The target was a doublecortin domain-containing protein from Caenorhabditis, possibly a single domain of it, with the sequence: MKPTKKPVLVVVKGGDRVGEPVPTYLAEIHGKASFKLPRVAQYIRFVKNEDNEFFDQQVILLCGAKIQTECGFWKSLQTGKVYSEGVTSYDKNKGALVIKNMGPGDFGMYSSAGVGGKFYNVQEKPASG

The starting design was a 63-residue minibinder: DLPIFARFFFPIVRALRGEFRELGIPPKNYPRTVFDLFNSGDLRPVKKHSDDEYTFLAMLPEQ

The predicted pose of the binder on its target:
């Protein structure tokens, strides 16, 4: 674009608490993923885009008593594209976000919207030889 | 770098608020702007000071 970009260095810390490694859940295609995140109405995920080159930021608004429309599907914040891979819900008893019938587009980093500092890394289980 | 980026996402947003304001970015767009920088390769960790402290390099537009 313009002549140059300006480099900016920022030193960041994890706040009051020592940051823990981002936990990883290994899931299989067509399988189930269940991983602990704080319960909120909206979740964010970072999954590879359709070209597998960049991470796409997607959001889901979970359906519930207060939210009954325009919910229950992942949607790209960049493109507005709707993704119907997997079925996403929250298990109150386990305190976990649950994705059933995992598709290729469901692997990546998950977080509770508006709650800082907590992510869950959901990765495809390696094939064993 | 996604796991490191994910751990420090909100601290990065907070740390770049001044620069984003100078660029005229509305505050509601700061989180999206940070994601866009990461996706373009313009935000990456460059030094680990400890398990809980990193320096990131952000390549911001001049305007």

The site lay mostly on the target's strands. The binder's second strand paired through backbone hydrogen bonds with target K6, V8, V10 and V12, while its two helices covered a largely hydrophobic surface that included target F46, F55 and M109. All structures and outcomes described here came from computation, and no affinity was measured. At each step, a script made replacements in the running best.

## Step 1: R7Q

Binder R7, in the first helix, only grazed target V22. Compared with the running best, R7Q was predicted to preserve affinity. The glutamine made marginal contact with target R17 and F119, suggesting that neither polar side chain contributed much. It was not kept.

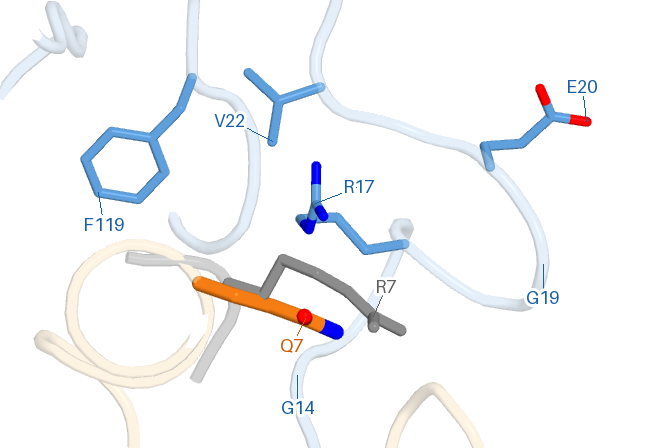
R7Q near target R17, V22 and F119, with the old side chain in gray, the new one in orange and target residues in blue. These views use one predicted model apiece and draw its polar contacts as dashes; the description keeps to bonds found in a majority of the models.

## Step 2: F38V and D42E

In the binder, F38 of the second helix rested on target F55, and loop residue D42 formed a salt bridge with target K5. Grafting F38V and D42E onto the running best left its predicted grip essentially unchanged. The glutamate retained the bridge, while the smaller valine had no lasting target contact. The aromatic contact therefore seemed dispensable, at least in this pairing. Neither replacement was retained.

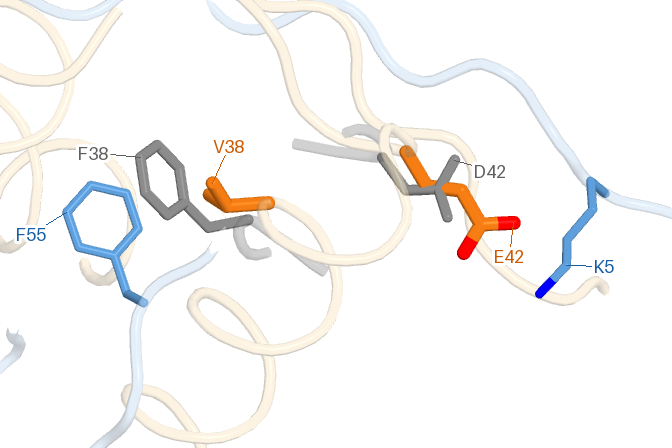
F38V and D42E with target F55 and K5.

## Step 3: E19M and F56V

Binder E19, in the first helix, lay against target V8; binder F56, in the pairing strand, bonded to the backbone of target V10 and touched V12. When E19M and F56V were introduced, the modelled complex was about as tight as before. Methionine still reached V8, and valine gave up the V12 contact but kept the backbone bond, which may have mattered more. The running best stood.

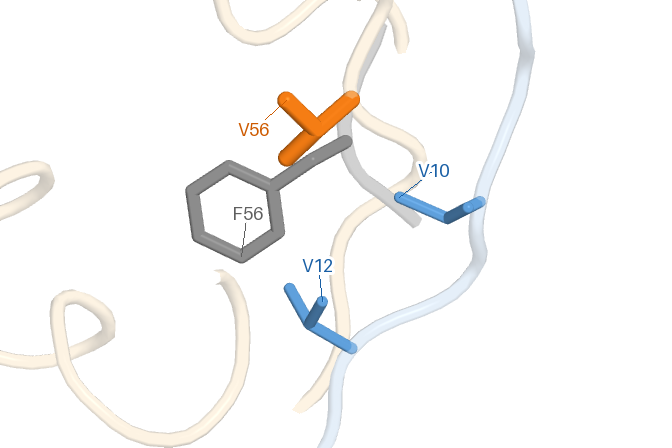
F56V with target V10 and V12.

## Step 4: L60F

Binder L60, at the end of the pairing strand, bonded to the backbone of target K6 and leaned on V8. The binder carrying L60F showed no real change in computed affinity. Phenylalanine reproduced both interactions, so its ring apparently fitted without adding anything. It was set aside.

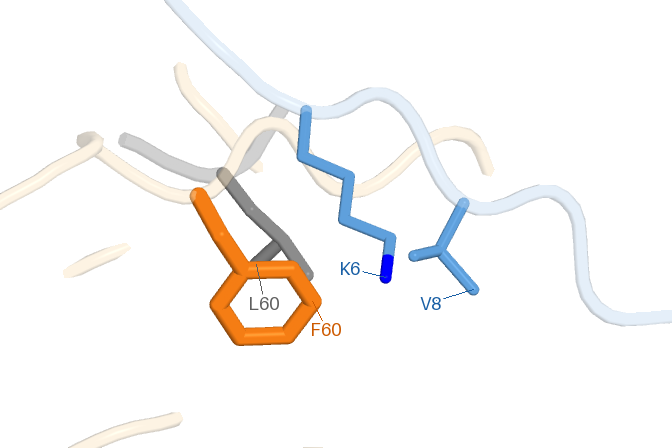
L60F with target K6 and V8.

## Step 5: E19R

E19R reversed the charge of the binder residue lying against target V8. As I read the prediction, it was neutral for binding. Arginine also touched V8, as methionine had, suggesting that the contact relied on the nonpolar stem these side chains share. Glutamate remained.

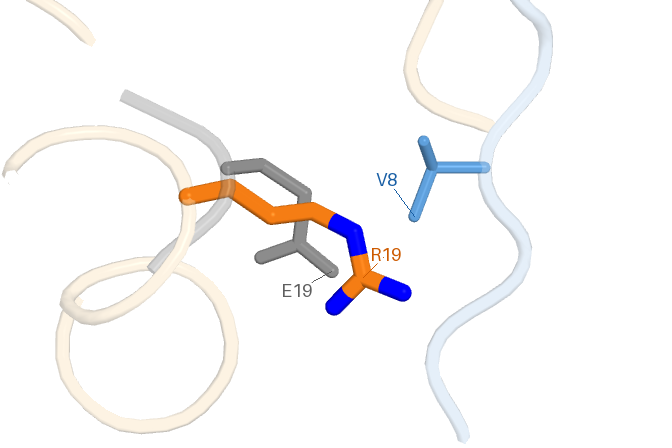
E19R with target V8.

## Step 6: Y54H

Binder Y54, in the pairing strand, was hydrogen-bonded to target V12, backbone to backbone. Y54H was expected to maintain the affinity of the running best. Histidine made the same bond, which does not involve the side chain, probably explaining the tolerance. It was not adopted.

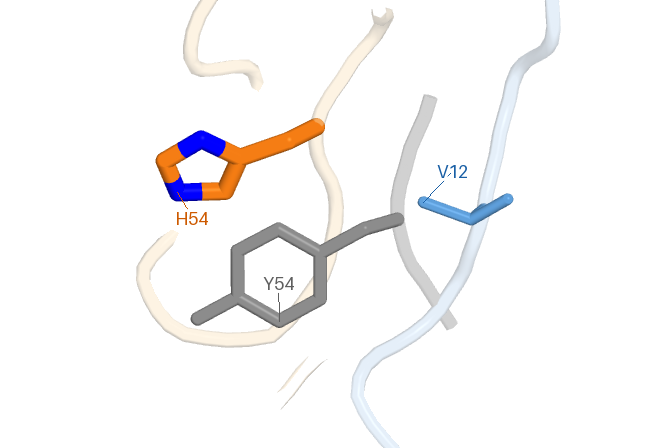
Y54H with target V12.

## Step 7: L57M

Binder L57, in the same strand, sat on target P7 and L9. Placing L57M in the running best scarcely altered its modelled grip. Methionine, similar in size and also hydrophobic, covered the same residues and seemed an equivalent substitute. Leucine stayed.

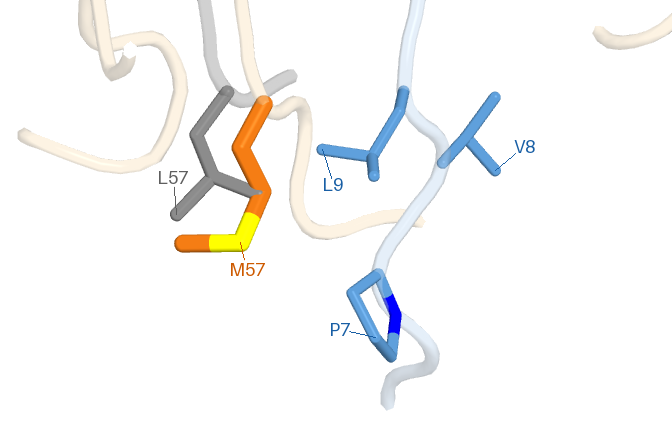
L57M with target P7, V8 and L9.

## Step 8: R7V and F35M

Binder R7 only brushed target V22, while binder F35, in the second helix, contacted target F46 and Q57. With R7V and F35M introduced, the predicted complex was far tighter, and this design became the running best.

Valine settled on target F119. Methionine kept F46 and Q57 and also reached target F55, D56 and Q78. In the binder's first helix, P3 gained target M109, F5 gained F46, and A6 exchanged F119 for F46. A flexible methionine may have followed the surface better than a rigid ring, and valine offered F119 a nonpolar partner. Neither replacement was tested alone, so the credit could not be divided.

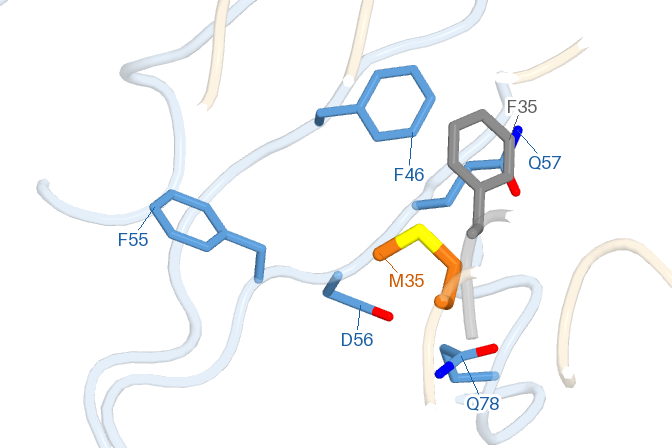
F35M with target F46, F55, D56, Q57 and Q78.

## Step 9: P11Q

Binder P11, within the first helix, touched target V12, K13 and G14. Relative to the running best, the binder carrying P11Q showed a gain in predicted affinity, and it was carried forward. Glutamine touched only V12, and binder I12 lost its contact with that residue, so the contacts did not explain the gain. Possibly the helix benefited from regaining the backbone hydrogen-bond donor that proline lacks.

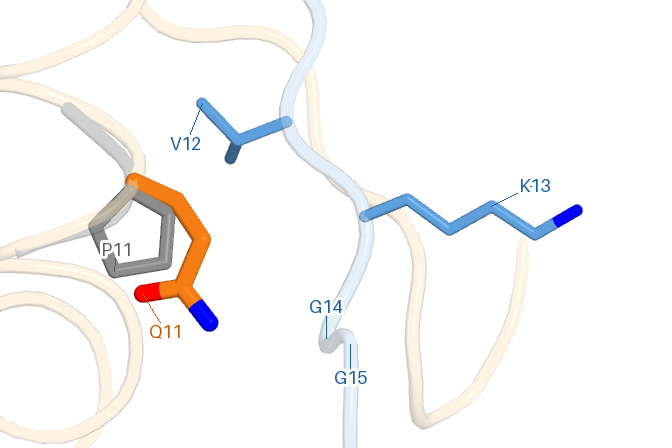
P11Q with target V12, K13, G14 and G15.

## Step 10: F8V

Binder F8, also in the first helix, spanned target V12, K13 and G14. By my reading, F8V was a large loss for predicted binding. Valine reached only V12. It was probably too short to cover the end of the target strand as the ring had, and it is also less favorable in a helix. Phenylalanine was kept.

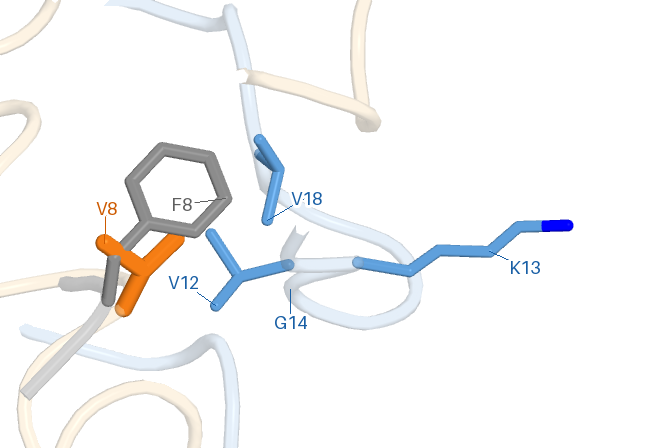
F8V with target V12, K13, G14 and V18.

## Step 11: L60W

Binder L60 still held the backbone of target K6 and rested on V8. L60W, compared with the running best, was predicted to reduce affinity and was discarded. Tryptophan preserved both interactions and added packing against K6, so no lost contact accounted for the result. Since phenylalanine had been tolerated, the larger indole may have exceeded what the position comfortably held.

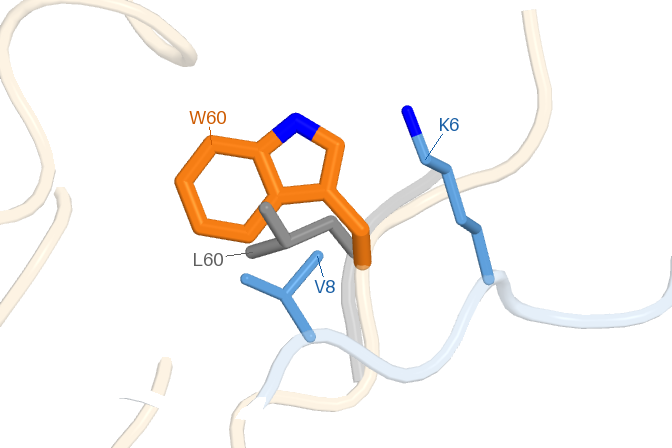
L60W with target K6 and V8.

## Step 12: L2M and L60M

Binder L2, at the start of the first helix, nestled against target F46, F55 and M109, while binder L60 met target K6 and V8. Grafting L2M and L60M onto the running best left its computed grip much the same. Both methionines retained the leucines' contacts, and M2 added target G108. Binder D52 also made further bonds to the backbone of target G14 and G15. Conserved hydrophobic character probably explained the tolerance, and the pair was not kept.

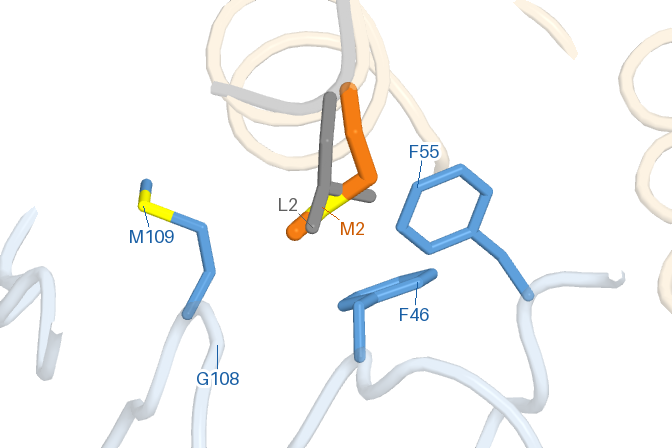
L2M with target F46, F55, G108 and M109.

## Step 13: P31E

Binder P31, in the second helix, hardly reached target Q57. When P31E was introduced, the modelled complex was tighter, giving a new running best. The glutamate formed a hydrogen bond with Q57. The likely reason was that a longer side chain could now accept a bond from the glutamine's amide, which proline's ring could not.

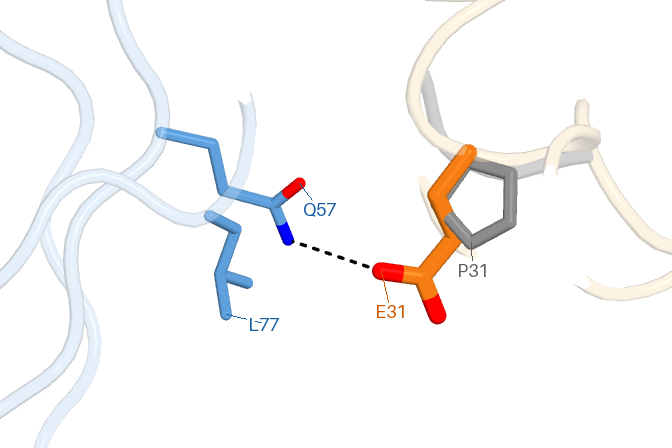
P31E with target Q57 and L77.

## Step 14: L60M

L60M was next made alone, at the binder position beside target K6 and V8. The resulting binder showed no appreciable change in predicted affinity. Methionine kept the backbone bond and the V8 contact, consistent with a position that accepted moderately sized hydrophobic residues. The running best was unchanged.

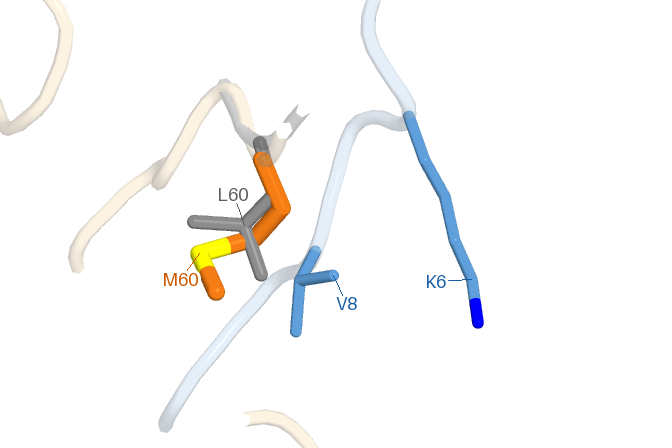
L60M with target K6 and V8.

## Step 15: D52N

Binder D52, in the loop before the pairing strand, shared a backbone hydrogen bond with target G14. I read D52N as making little difference to predicted binding. Asparagine kept that bond, added others to the backbone of target G14 and G15, and touched V18. Such bonds may have done little more than replace bonds to water. It was not carried forward.

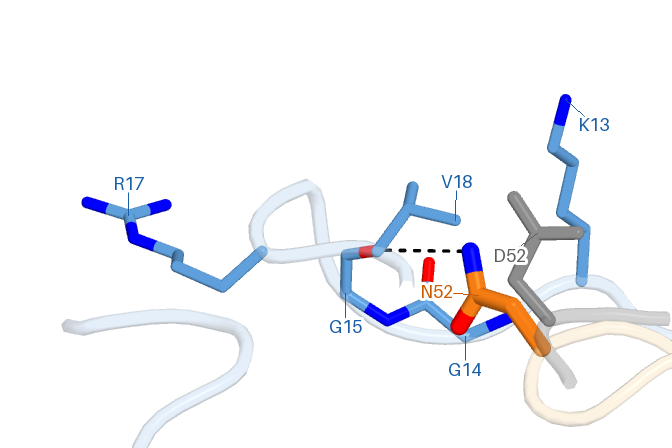
D52N with target K13, G14, G15, R17 and V18.

## Step 16: A6F

Binder A6, in the first helix, faced target F46 and M109. Against the running best, A6F was predicted to reduce affinity sharply and was rejected. The ring additionally reached target F55 and F119, and binder F9 and F10 found new contacts. However, binder L2 lost target F55, P3 lost M109 and F5 lost F46. The added bulk probably pried the start of the helix away from the hydrophobic surface.

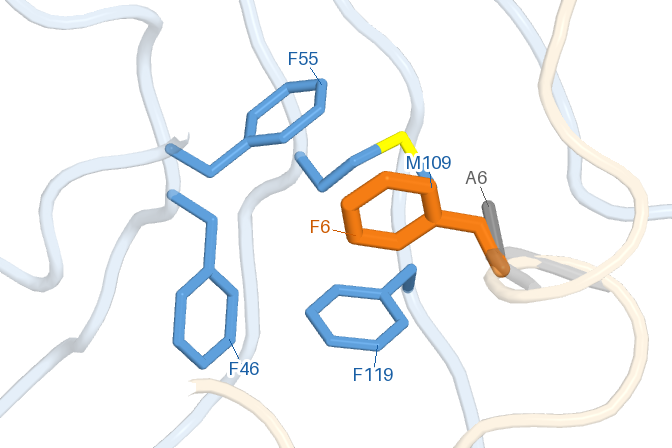
A6F with target F46, F55, M109 and F119, the old binder laid onto the new pose.

## Step 17: L2K

Binder L2 lay against target F46, F55 and M109. Grafting L2K onto the running best greatly loosened its predicted grip. Lysine only skimmed F55, and the binder shifted: despite some new contacts, its A6 lost target F46, V7 lost F119 and F9 lost Q57. Because methionine had been accepted here, the likely cause was the cost of placing a charge against a nonpolar patch. Leucine was retained.

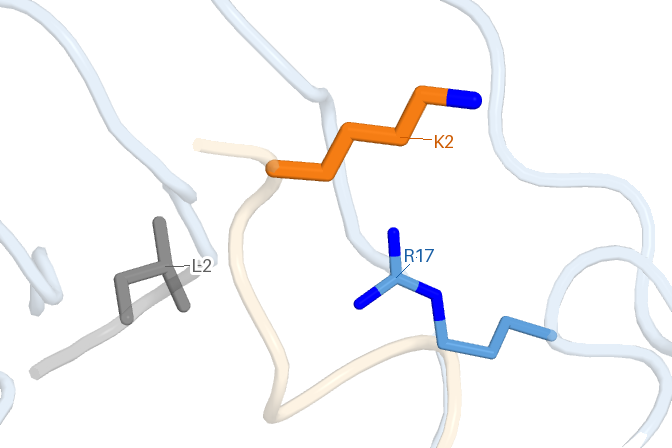
L2K with target R17, the old binder laid onto the new pose.

## The final design and the target's preferences

The best design overall carried R7V, P11Q, P31E and F35M: DLPIFAVFFFQIVRALRGEFRELGIPPKNYERTVMDLFNSGDLRPVKKHSDDEYTFLAMLPEQ

Its interface was modelled with confidence, and it was predicted to bind far better than the starting design.

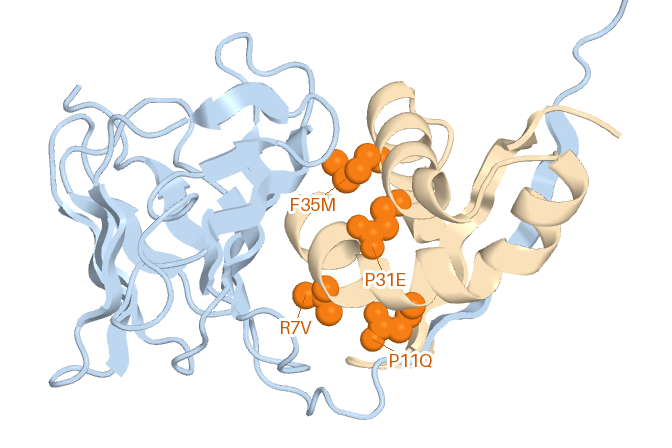
The final complex, with the target in pale blue, the binder in pale orange and side chains differing from the start as orange spheres.

The predictions favored a backbone-paired strand along target K6 to V12, supported by closely fitted helices. The strand tolerated modest side-chain changes at binder positions 54, 56, 57 and 60 without gaining from them. The helices were more selective. Around target F46, F55 and M109, the models preferred leucine or methionine at binder position 2 and a small residue at 6. They also favored phenylalanine at 8 over target V12 to G14, glutamine over proline at 11, a hydrogen-bonding glutamate at 31 for target Q57, and the combination of valine at 7 with methionine at 35.

The changes to avoid, according to the predictions, were a charge such as lysine at binder position 2, bulk at 6, a shortened side chain at 8 and tryptophan at 60. Added contacts alone were a poor guide, especially when they came at the expense of the first helix's seating on the hydrophobic patch.